The target was a DUF3221 domain-containing protein from Bacillales, or possibly one domain of it.

Target sequence: MEHQEGVIVDIKELSDGINQILVIPNILPEDISNKKLDELIKLAQEKGGAYYSFEIGKYVDFQVGTHVIVYWDGSQLDSNPPQRGLDKVDIISK

Starting nanobody, numbered sequentially along the chain: QVQLQESGGGLVQAGGSLRLSCAASGSISSIDVMGWYRQAPGKEREFVAGIRRSGRAFYADSVKGRFTISRDNAKNTVYLQMNSLKPEDTAVYYCAVLPQEVNEDTGSIVGLRNYWGQGTQVTVSS

Modelled complex:
Amino acid sequence: MEHQEGVIVDIKELSDGINQILVIPNILPEDISNKKLDELIKLAQEKGGAYYSFEIGKYVDFQVGTHVIVYWDGSQLDSNPPQRGLDKVDIISK
Amino acid sequence: QVQLQESGGGLVQAGGSLRLSCAASGSISSIDVMGWYRQAPGKEREFVAGIRRSGRAFYADSVKGRFTISRDNAKNTVYLQMNSLKPEDTAVYYCAVLPQEVNEDTGSIVGLRNYWGQGTQVTVSS
């Protein structure tokens, strides 16, 4: 199982019943303040961030700015940032 | 403020069935997703099933085909029909409501929170 440590910078409902989070490594929660989504996507591209999707309700108790370790099976869609299925999340700090 | 009242837990033989209920009251107009989590002794709480106000249901892989979640929107009540129960289903089952925190100006989701019931024990004997 692959993993990445990072900060959640965006949360959306990708399609009916699927949530998606954007996670960027090697940043602080302060680095996302006052940034628009297009700026956050560019930052993710620069820092090696990725999208992680999961069924709505499966993972909860986090917010934009939460520091996490995300886990996936190594499979991805090769967009930039890449898109991955979320298998597990550990909350490090808010 | 949301109040959750769970019922329906108990002791059952392997292969048997139970039906859990959870009624929500209070500030419920913004609640879209209701669901169930469970926690076995010595393990982390895990997702079991969820259902939207629309009726769309989704399940953890470990319970697919055996458990069915349903919802009565008029009563603000969610049900979990648990069939073909196994000893590994033994756990405290928690009703949960899963509000999304949104930025009111943009509609963007800023957080995924949940509120828990007190839990109901399900014990499946061999």

All structures and effects on binding described here came from computational prediction, not from laboratory tests.

Trial 1 made I109V+N114L in the binder's CDR3, with the starting design as the reference. Ile109 had rested against the target's Ile11 and Lys12, and Asn114 against its Val60. When it came to this pair, predicted binding got much worse. The model could not place the binder reliably, so there were no new contacts to read and no way to divide the blame. The reference stayed.

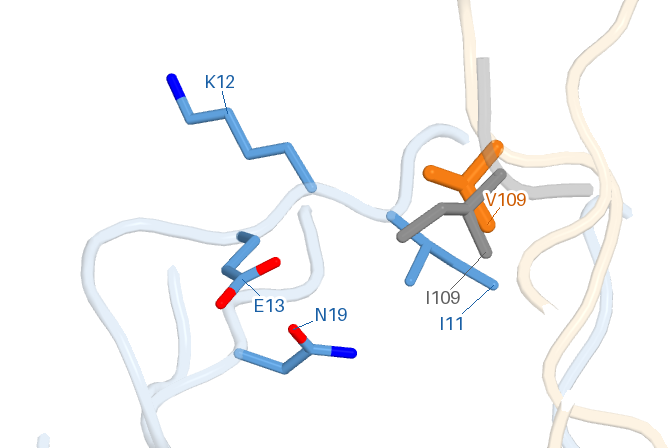
I109V near the target's Ile11, Lys12, Glu13 and Asn19, with the old side chain in gray, the new one in orange and target residues in blue. Dashes in these pictures mark polar contacts in a single prediction; the text follows the consensus of the predictions, so the two can differ.

Trial 2 tried R52K in CDR2, where Arg52 formed salt bridges with the target's Glu13 and Asp16. Within the binder, this change left predicted affinity about the same, and it was not kept. Lys52 held on to Glu13, lost Asp16 and leaned against the target's Ile56. Lysine keeps the positive charge but lacks arginine's broad, forked tip, and the added packing may have offset the missing bridge.

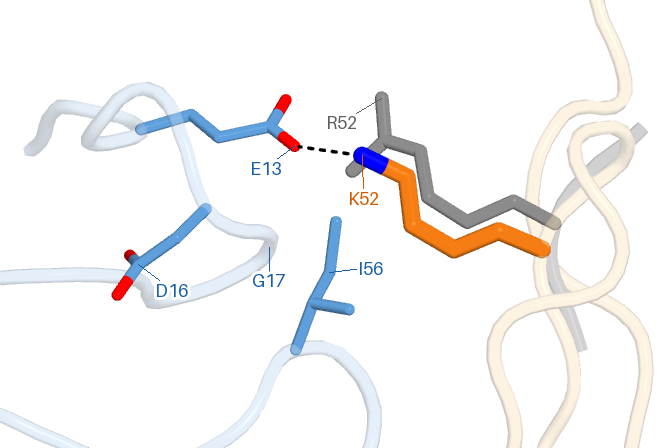
R52K with the target's Glu13, Asp16, Gly17 and Ile56.

Trial 3 combined R56F+E101L+L112S. In CDR2, Arg56 lay against the target's Asp16 and hydrogen bonded to its backbone. In CDR3, Glu101 only grazed the target's Gln63, while Leu112 nestled among its Ile11, Phe54, Val60 and Phe62 and made backbone hydrogen bonds with Asp61 and Phe62. Under this variant, interaction was predicted to be strongly disfavoured, and it was dropped. No dependable complex emerged. Putting a small, polar serine into that hydrophobic cluster was a plausible cause, though losing Arg56 could also have mattered.

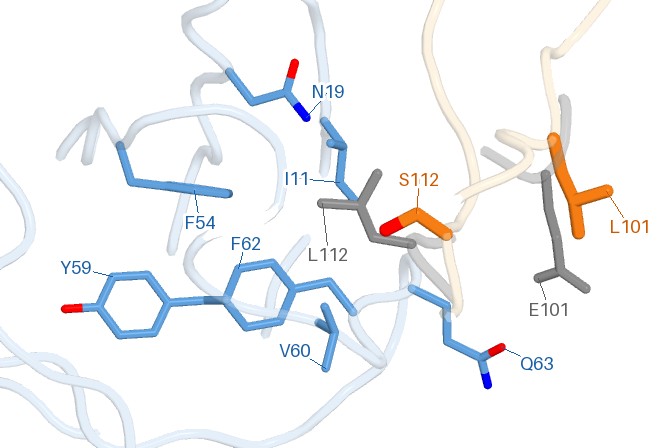
L112S and E101L, with target residues including Ile11, Phe54, Val60, Phe62 and Gln63.

Trial 4 made I109D+N114M, again replacing the binder's contacts with the target's Ile11, Lys12 and Val60. The bottom line was far poorer predicted binding, so the reference held. The binder's position was left uncertain. A charged aspartate may have been a poor neighbour for the target's oily Ile11, but its effect could not be separated from the methionine's.

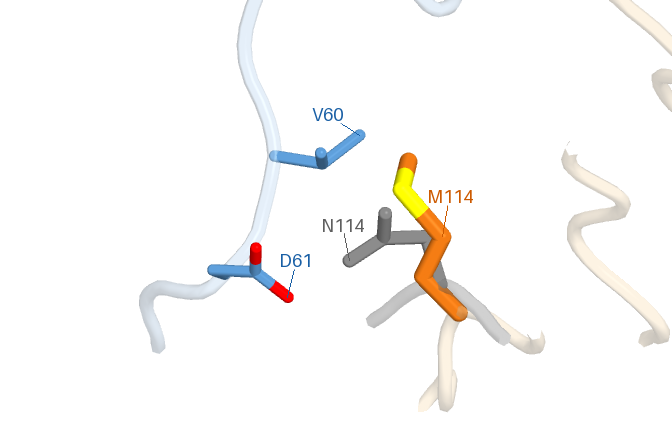
N114M, overlaid on the reference pose, beside the target's Val60 and Asp61.

Trial 5 tested G111Y alone, at a CDR3 glycine that brushed the target's Ile11, Phe62 and Gln63. The predicted consequence for complex formation was a large loss, and the substitution was discarded. The model found no convincing arrangement. Glycine takes little room and allows backbone angles that other residues resist, and either property might have let the loop lie close to the target. Sparse contacts did not make this position free to change.

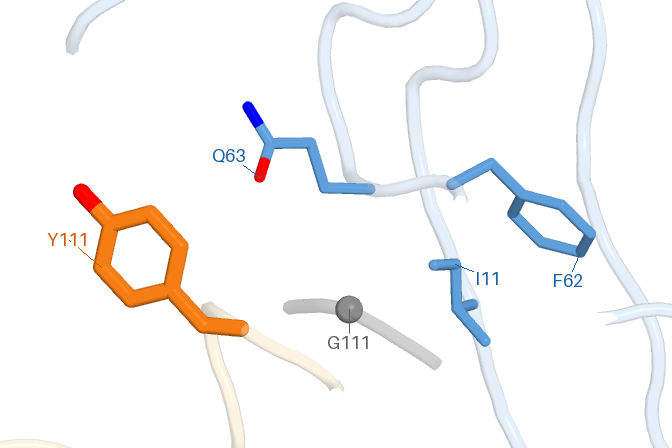
G111Y, overlaid on the reference pose, near the target's Ile11, Phe62 and Gln63.

Trial 6 brought together I109N+R113N+N114P in CDR3. Ile109 and Asn114 had their original contacts with the target's Ile11, Lys12 and Val60, while Arg113 barely reached its Asp61 and Gln63. The predicted effect on binding, judged against the reference, was a large improvement, and this design became the new reference.

Asn109 still touched the target's Ile11, and Pro114 its Val60. Asn113 settled against the target's Asp61 and hydrogen bonded to Gln63, Lys94 and the backbone of Phe62. Elsewhere, the binder's Tyr37 and Phe58 gained packing, while Val33, Phe47 and Leu98 lost some. The new hydrogen bonds may have helped, as may proline's stiffening of the loop, but the gain belonged to the three substitutions together.

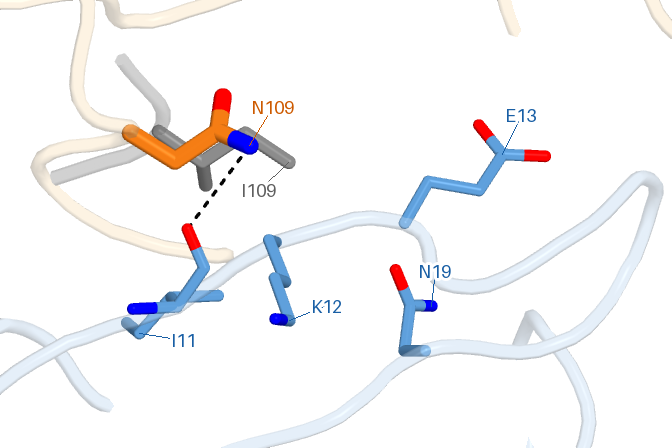
I109N with the target's Ile11, Lys12, Glu13 and Asn19.

Trial 7 applied N109I, restoring the original residue where Asn109 touched the target's Ile11. Now, with this reversal, predicted binding got much worse, so Asn109 stayed. The binder shifted, and Ile109 made no lasting contact with the target. The identity of residue 109 therefore mattered in this background. Isoleucine branches right next to the backbone and may have suited the altered loop poorly, even though it had packed on the target in the starting design.

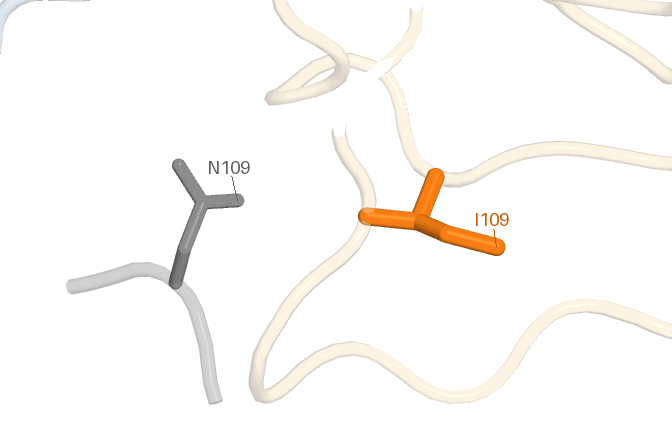
N109I, with the earlier binder overlaid on the variant's pose.

Trial 8 made R52H+G111V+N113G. Arg52 bridged the target's Glu13 and Asp16, Gly111 skimmed the surface, and Asn113 bonded to the target's Phe62, Gln63 and Lys94. These changes within the binder sharply decreased its predicted affinity and were not kept. The binder moved: His52 merely brushed the target's Tyr59, while Val111 and Gly113 made backbone bonds with its Val89 and Asp87. Histidine is shorter than arginine and mostly uncharged, so several anchors were probably removed at once, and the new bonds did not make up for them.

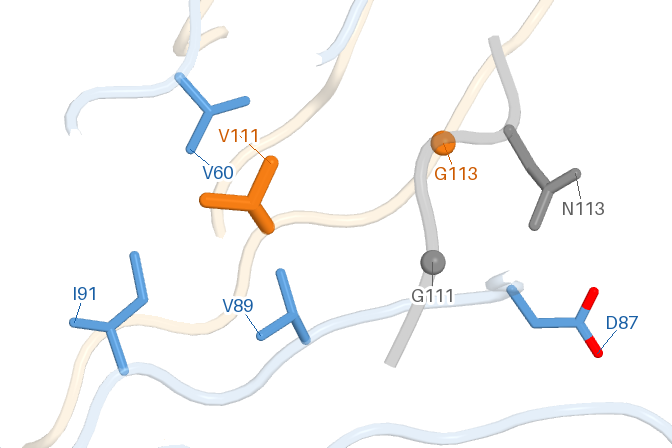
N113G and G111V with the target's Val60, Asp87, Val89 and Ile91.

Trial 9 paired F58Q+N109E. Phe58, in CDR2, lay on the target's Gly17 and Ile56, and Asn109 on its Ile11. Under this variant, the modelled interaction was heavily disfavoured, leaving the reference unchanged. There was no trustworthy pose to inspect. Glutamine gave up a flat hydrophobic face, and glutamate added negative charge near an already acidic stretch of the target; either could have been costly.

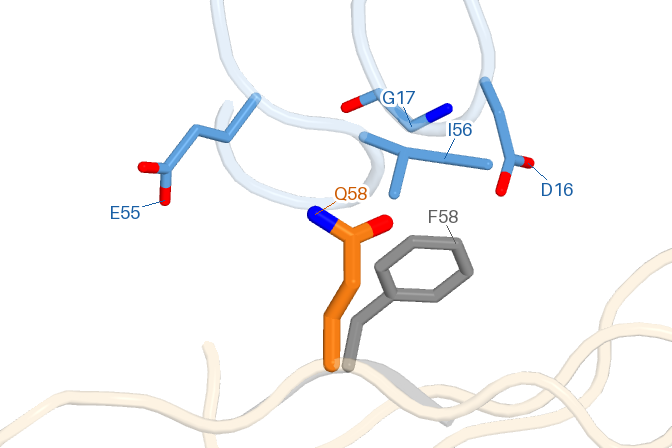
F58Q, overlaid on the reference pose, by the target's Asp16, Gly17, Glu55 and Ile56.

Trial 10 tried F58M+V110D, replacing the same CDR2 ring and a CDR3 valine whose backbone hydrogen bonded with the target's Val64. The bottom line here was much poorer predicted binding, and the pair was set aside. The pose shifted. Met58 retained the target's Ile56 but not Gly17, and Asp110 lost the backbone bond, only grazing the target's Ile11 and Val64. Aspartate is less suited than valine to an extended backbone, which may have loosened the pairing, although the missing ring could have contributed.

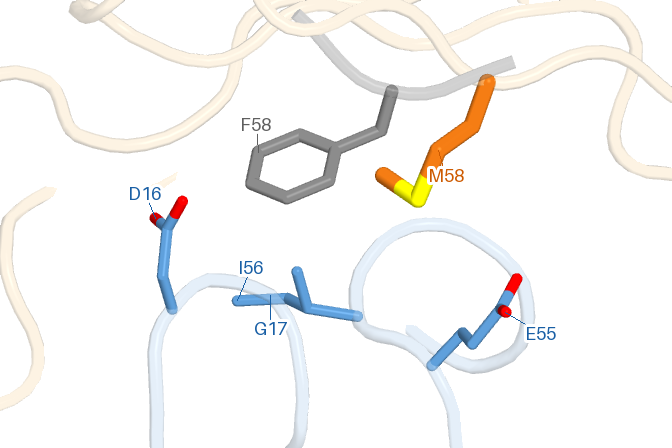
F58M with the target's Asp16, Gly17, Glu55 and Ile56.

Trial 11 made V33M in CDR1, where Val33 by now hardly touched the target's Ile56. For complex formation, the predicted result was a gain, and Met33 entered the reference. It packed against the target's Ile56, while the binder's Phe58 picked up the target's Asp16 and Leu112 was in contact with its Val60. The longer, flexible hydrophobic side chain probably closed a gap that valine could not span.

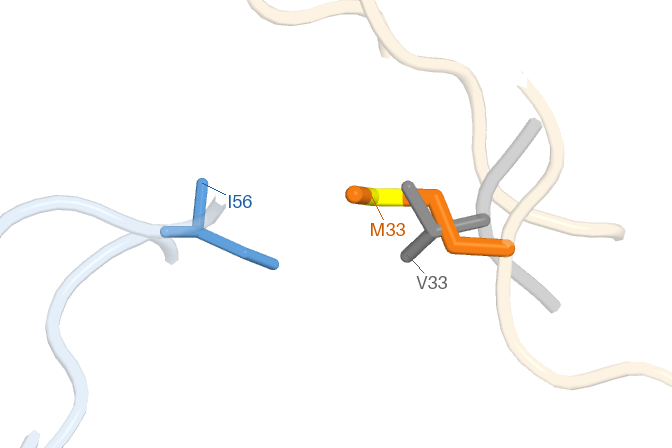
V33M beside the target's Ile56.

Trial 12 combined R56Y+L112D+N113P. Arg56 now formed a salt bridge with the target's Asp16, Leu112 occupied the hydrophobic cluster, and Asn113 held its hydrogen bonds. The effect on predicted binding, relative to the reference, was a large reduction, and nothing was carried forward. The model could not settle on a complex. Each substitution had a plausible cost: tyrosine removed a charge pair, aspartate brought charge to a greasy site, and proline could not donate hydrogen bonds.

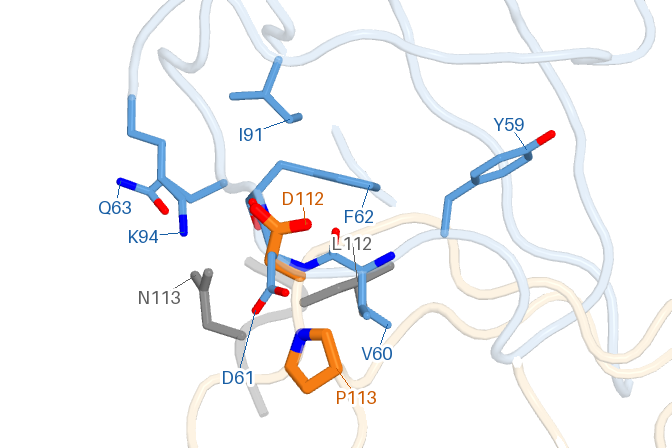
L112D and N113P, overlaid on the reference pose, with target residues including Val60, Asp61, Phe62, Gln63 and Lys94.

Trial 13 made S108R+N109I+P114D in CDR3. Ser108 hydrogen bonded to the target's Asp10, Asn109 both packed and paired backbones with its Ile11, and Pro114 sat on its Val60. As for this trio, predicted binding got worse, and the reference stood.

Arg108 gained a salt bridge with the target's Asp10 and a hydrogen bond to the backbone of Val9. Ile109 packed on the target's Ile11 and Lys12 but lacked the backbone bond. Asp114 still touched Val60, yet sat close to the target's Asp61, which lost its salt bridge with the binder's framework Arg45. Charge repulsion and weaker backbone pairing probably outweighed whatever Arg108 offered.

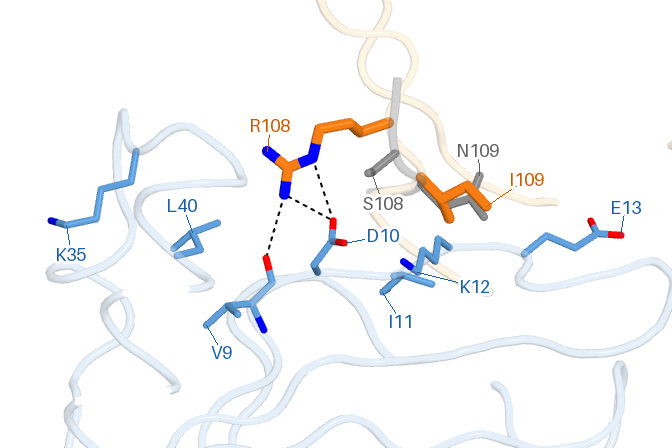
N109I and S108R, with target residues including Val9, Asp10, Ile11 and Lys12.

Trial 14 tested N109W+L112M, changing the binder residue paired with the target's Ile11 and the leucine lodged among its Ile11, Phe54, Val60 and Phe62. Within the binder, the pair greatly decreased predicted affinity and was dropped. No reliable placement was found. Both replacements were hydrophobic, so shape may have been the problem, whether tryptophan's bulk or methionine's unbranched chain.

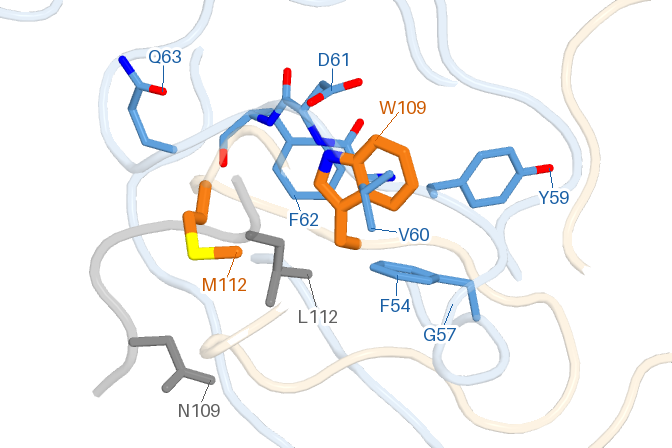
L112M and N109W, overlaid on the reference pose, with target residues including Phe54, Val60, Asp61 and Phe62.

Trial 15 made R56K+G111Y+L112P. Arg56 bridged to the target's Asp16, Gly111 made only glancing contacts, and Leu112 supplied both hydrophobic packing and backbone bonds. Under this variant, interaction was expected to be strongly disfavoured, so it was not adopted. Lys56 preserved the salt bridge, but Tyr111 and Pro112 scarcely touched the target, and the binder's Asn109 and Val110 lost their backbone bonds too. The damage seemed to centre on CDR3, where proline lacked a backbone NH and tyrosine had already fared badly alone.

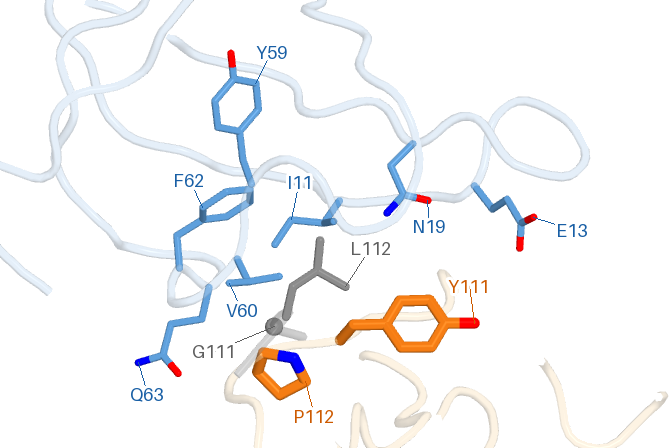
L112P and G111Y, with target residues including Ile11, Glu13, Asn19, Val60 and Phe62.

Trial 16 paired L112V+P114G, at the leucine in the target's hydrophobic cluster and the proline on its Val60. The bottom line was far weaker computed binding, with no change of reference. The structure was too uncertain to yield contacts. Valine may have been too short to fill leucine's place, and glycine may have left the loop too floppy.

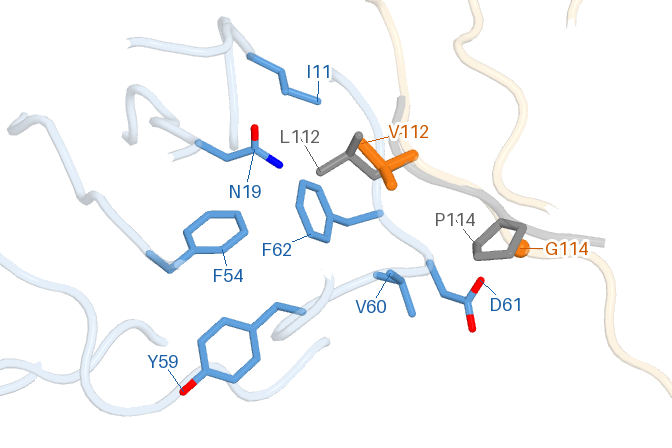
L112V and P114G, with target residues including Ile11, Phe54, Val60, Asp61 and Phe62.

Trial 17 made N109L+N113R. Asn109 packed and paired backbones with the target's Ile11, while Asn113 touched its Asp61 and bonded to Phe62, Gln63 and Lys94. The predicted consequence for the complex was a gain, and both substitutions were kept.

Leu109 preserved both interactions with the target's Ile11. Arg113, the original residue, now lay along the target's Phe62 and Gln63 and hydrogen bonded to Gln63, while Pro114 added contact with its Asp61. Leucine, like asparagine, branches one carbon farther out than isoleucine, so it may have kept the backbone geometry while offering a more hydrophobic surface. Neither substitution was tested alone, but Asn113's hydrogen bond network was evidently dispensable in this combination.

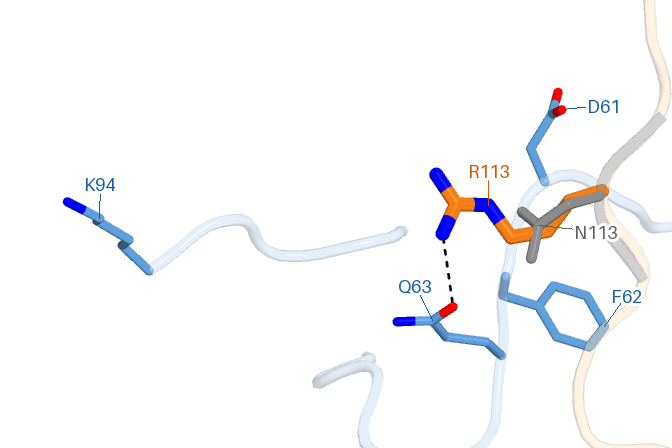
N113R with the target's Asp61, Phe62, Gln63 and Lys94.

That design was the best overall. It differed from the start by V33M+I109L+N114P and was predicted to bind far better, with a confidently modelled interface.

Final sequence: QVQLQESGGGLVQAGGSLRLSCAASGSISSIDMMGWYRQAPGKEREFVAGIRRSGRAFYADSVKGRFTISRDNAKNTVYLQMNSLKPEDTAVYYCAVLPQEVNEDTGSLVGLRPYWGQGTQVTVSS

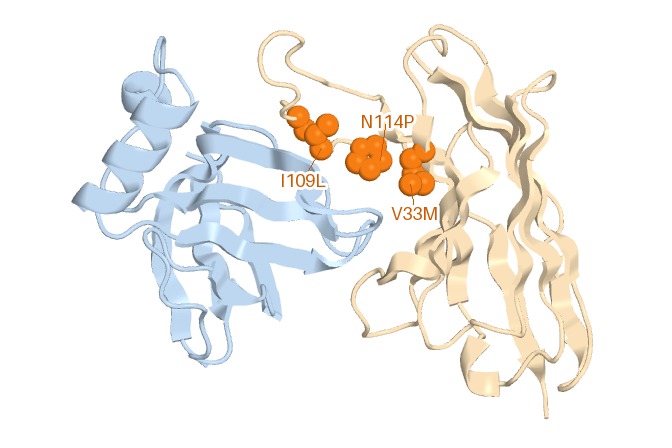
The final complex, with the target in pale blue, the binder in pale orange and side chains that differ from the start as orange spheres.

The predictions favour a CDR3 whose backbone pairs with the target, through binder residue 109 to Ile11, 110 to Val64, and 112 to Asp61 and Phe62. They favour leucine at 112, filling the target's cluster of Ile11, Phe54, Val60 and Phe62; every variant replacing it did far worse, although each carried other substitutions. Around it, the preferred binder residues were leucine or asparagine at 109, valine at 110, glycine at 111 and proline at 114, with either arginine or asparagine workable at 113.

Beyond that loop, the predictions favour hydrophobic cover for the target's Ile56 from Met33 and Phe58, and positive side chains facing its acids: binder position 52, arginine or lysine, at Glu13, Arg56 at Asp16, and Arg45 at Asp61. The framework's Tyr37, Phe47 and Trp116 completed the modelled contact around the target's Gly57, Val60 and Asp61. The choices to avoid, on this evidence, are bulk at 111 and isoleucine at 109 alongside Pro114 and, less certainly because they came only in combinations, acidic residues at 109, 110, 112 or 114 and proline within the backbone-paired stretch.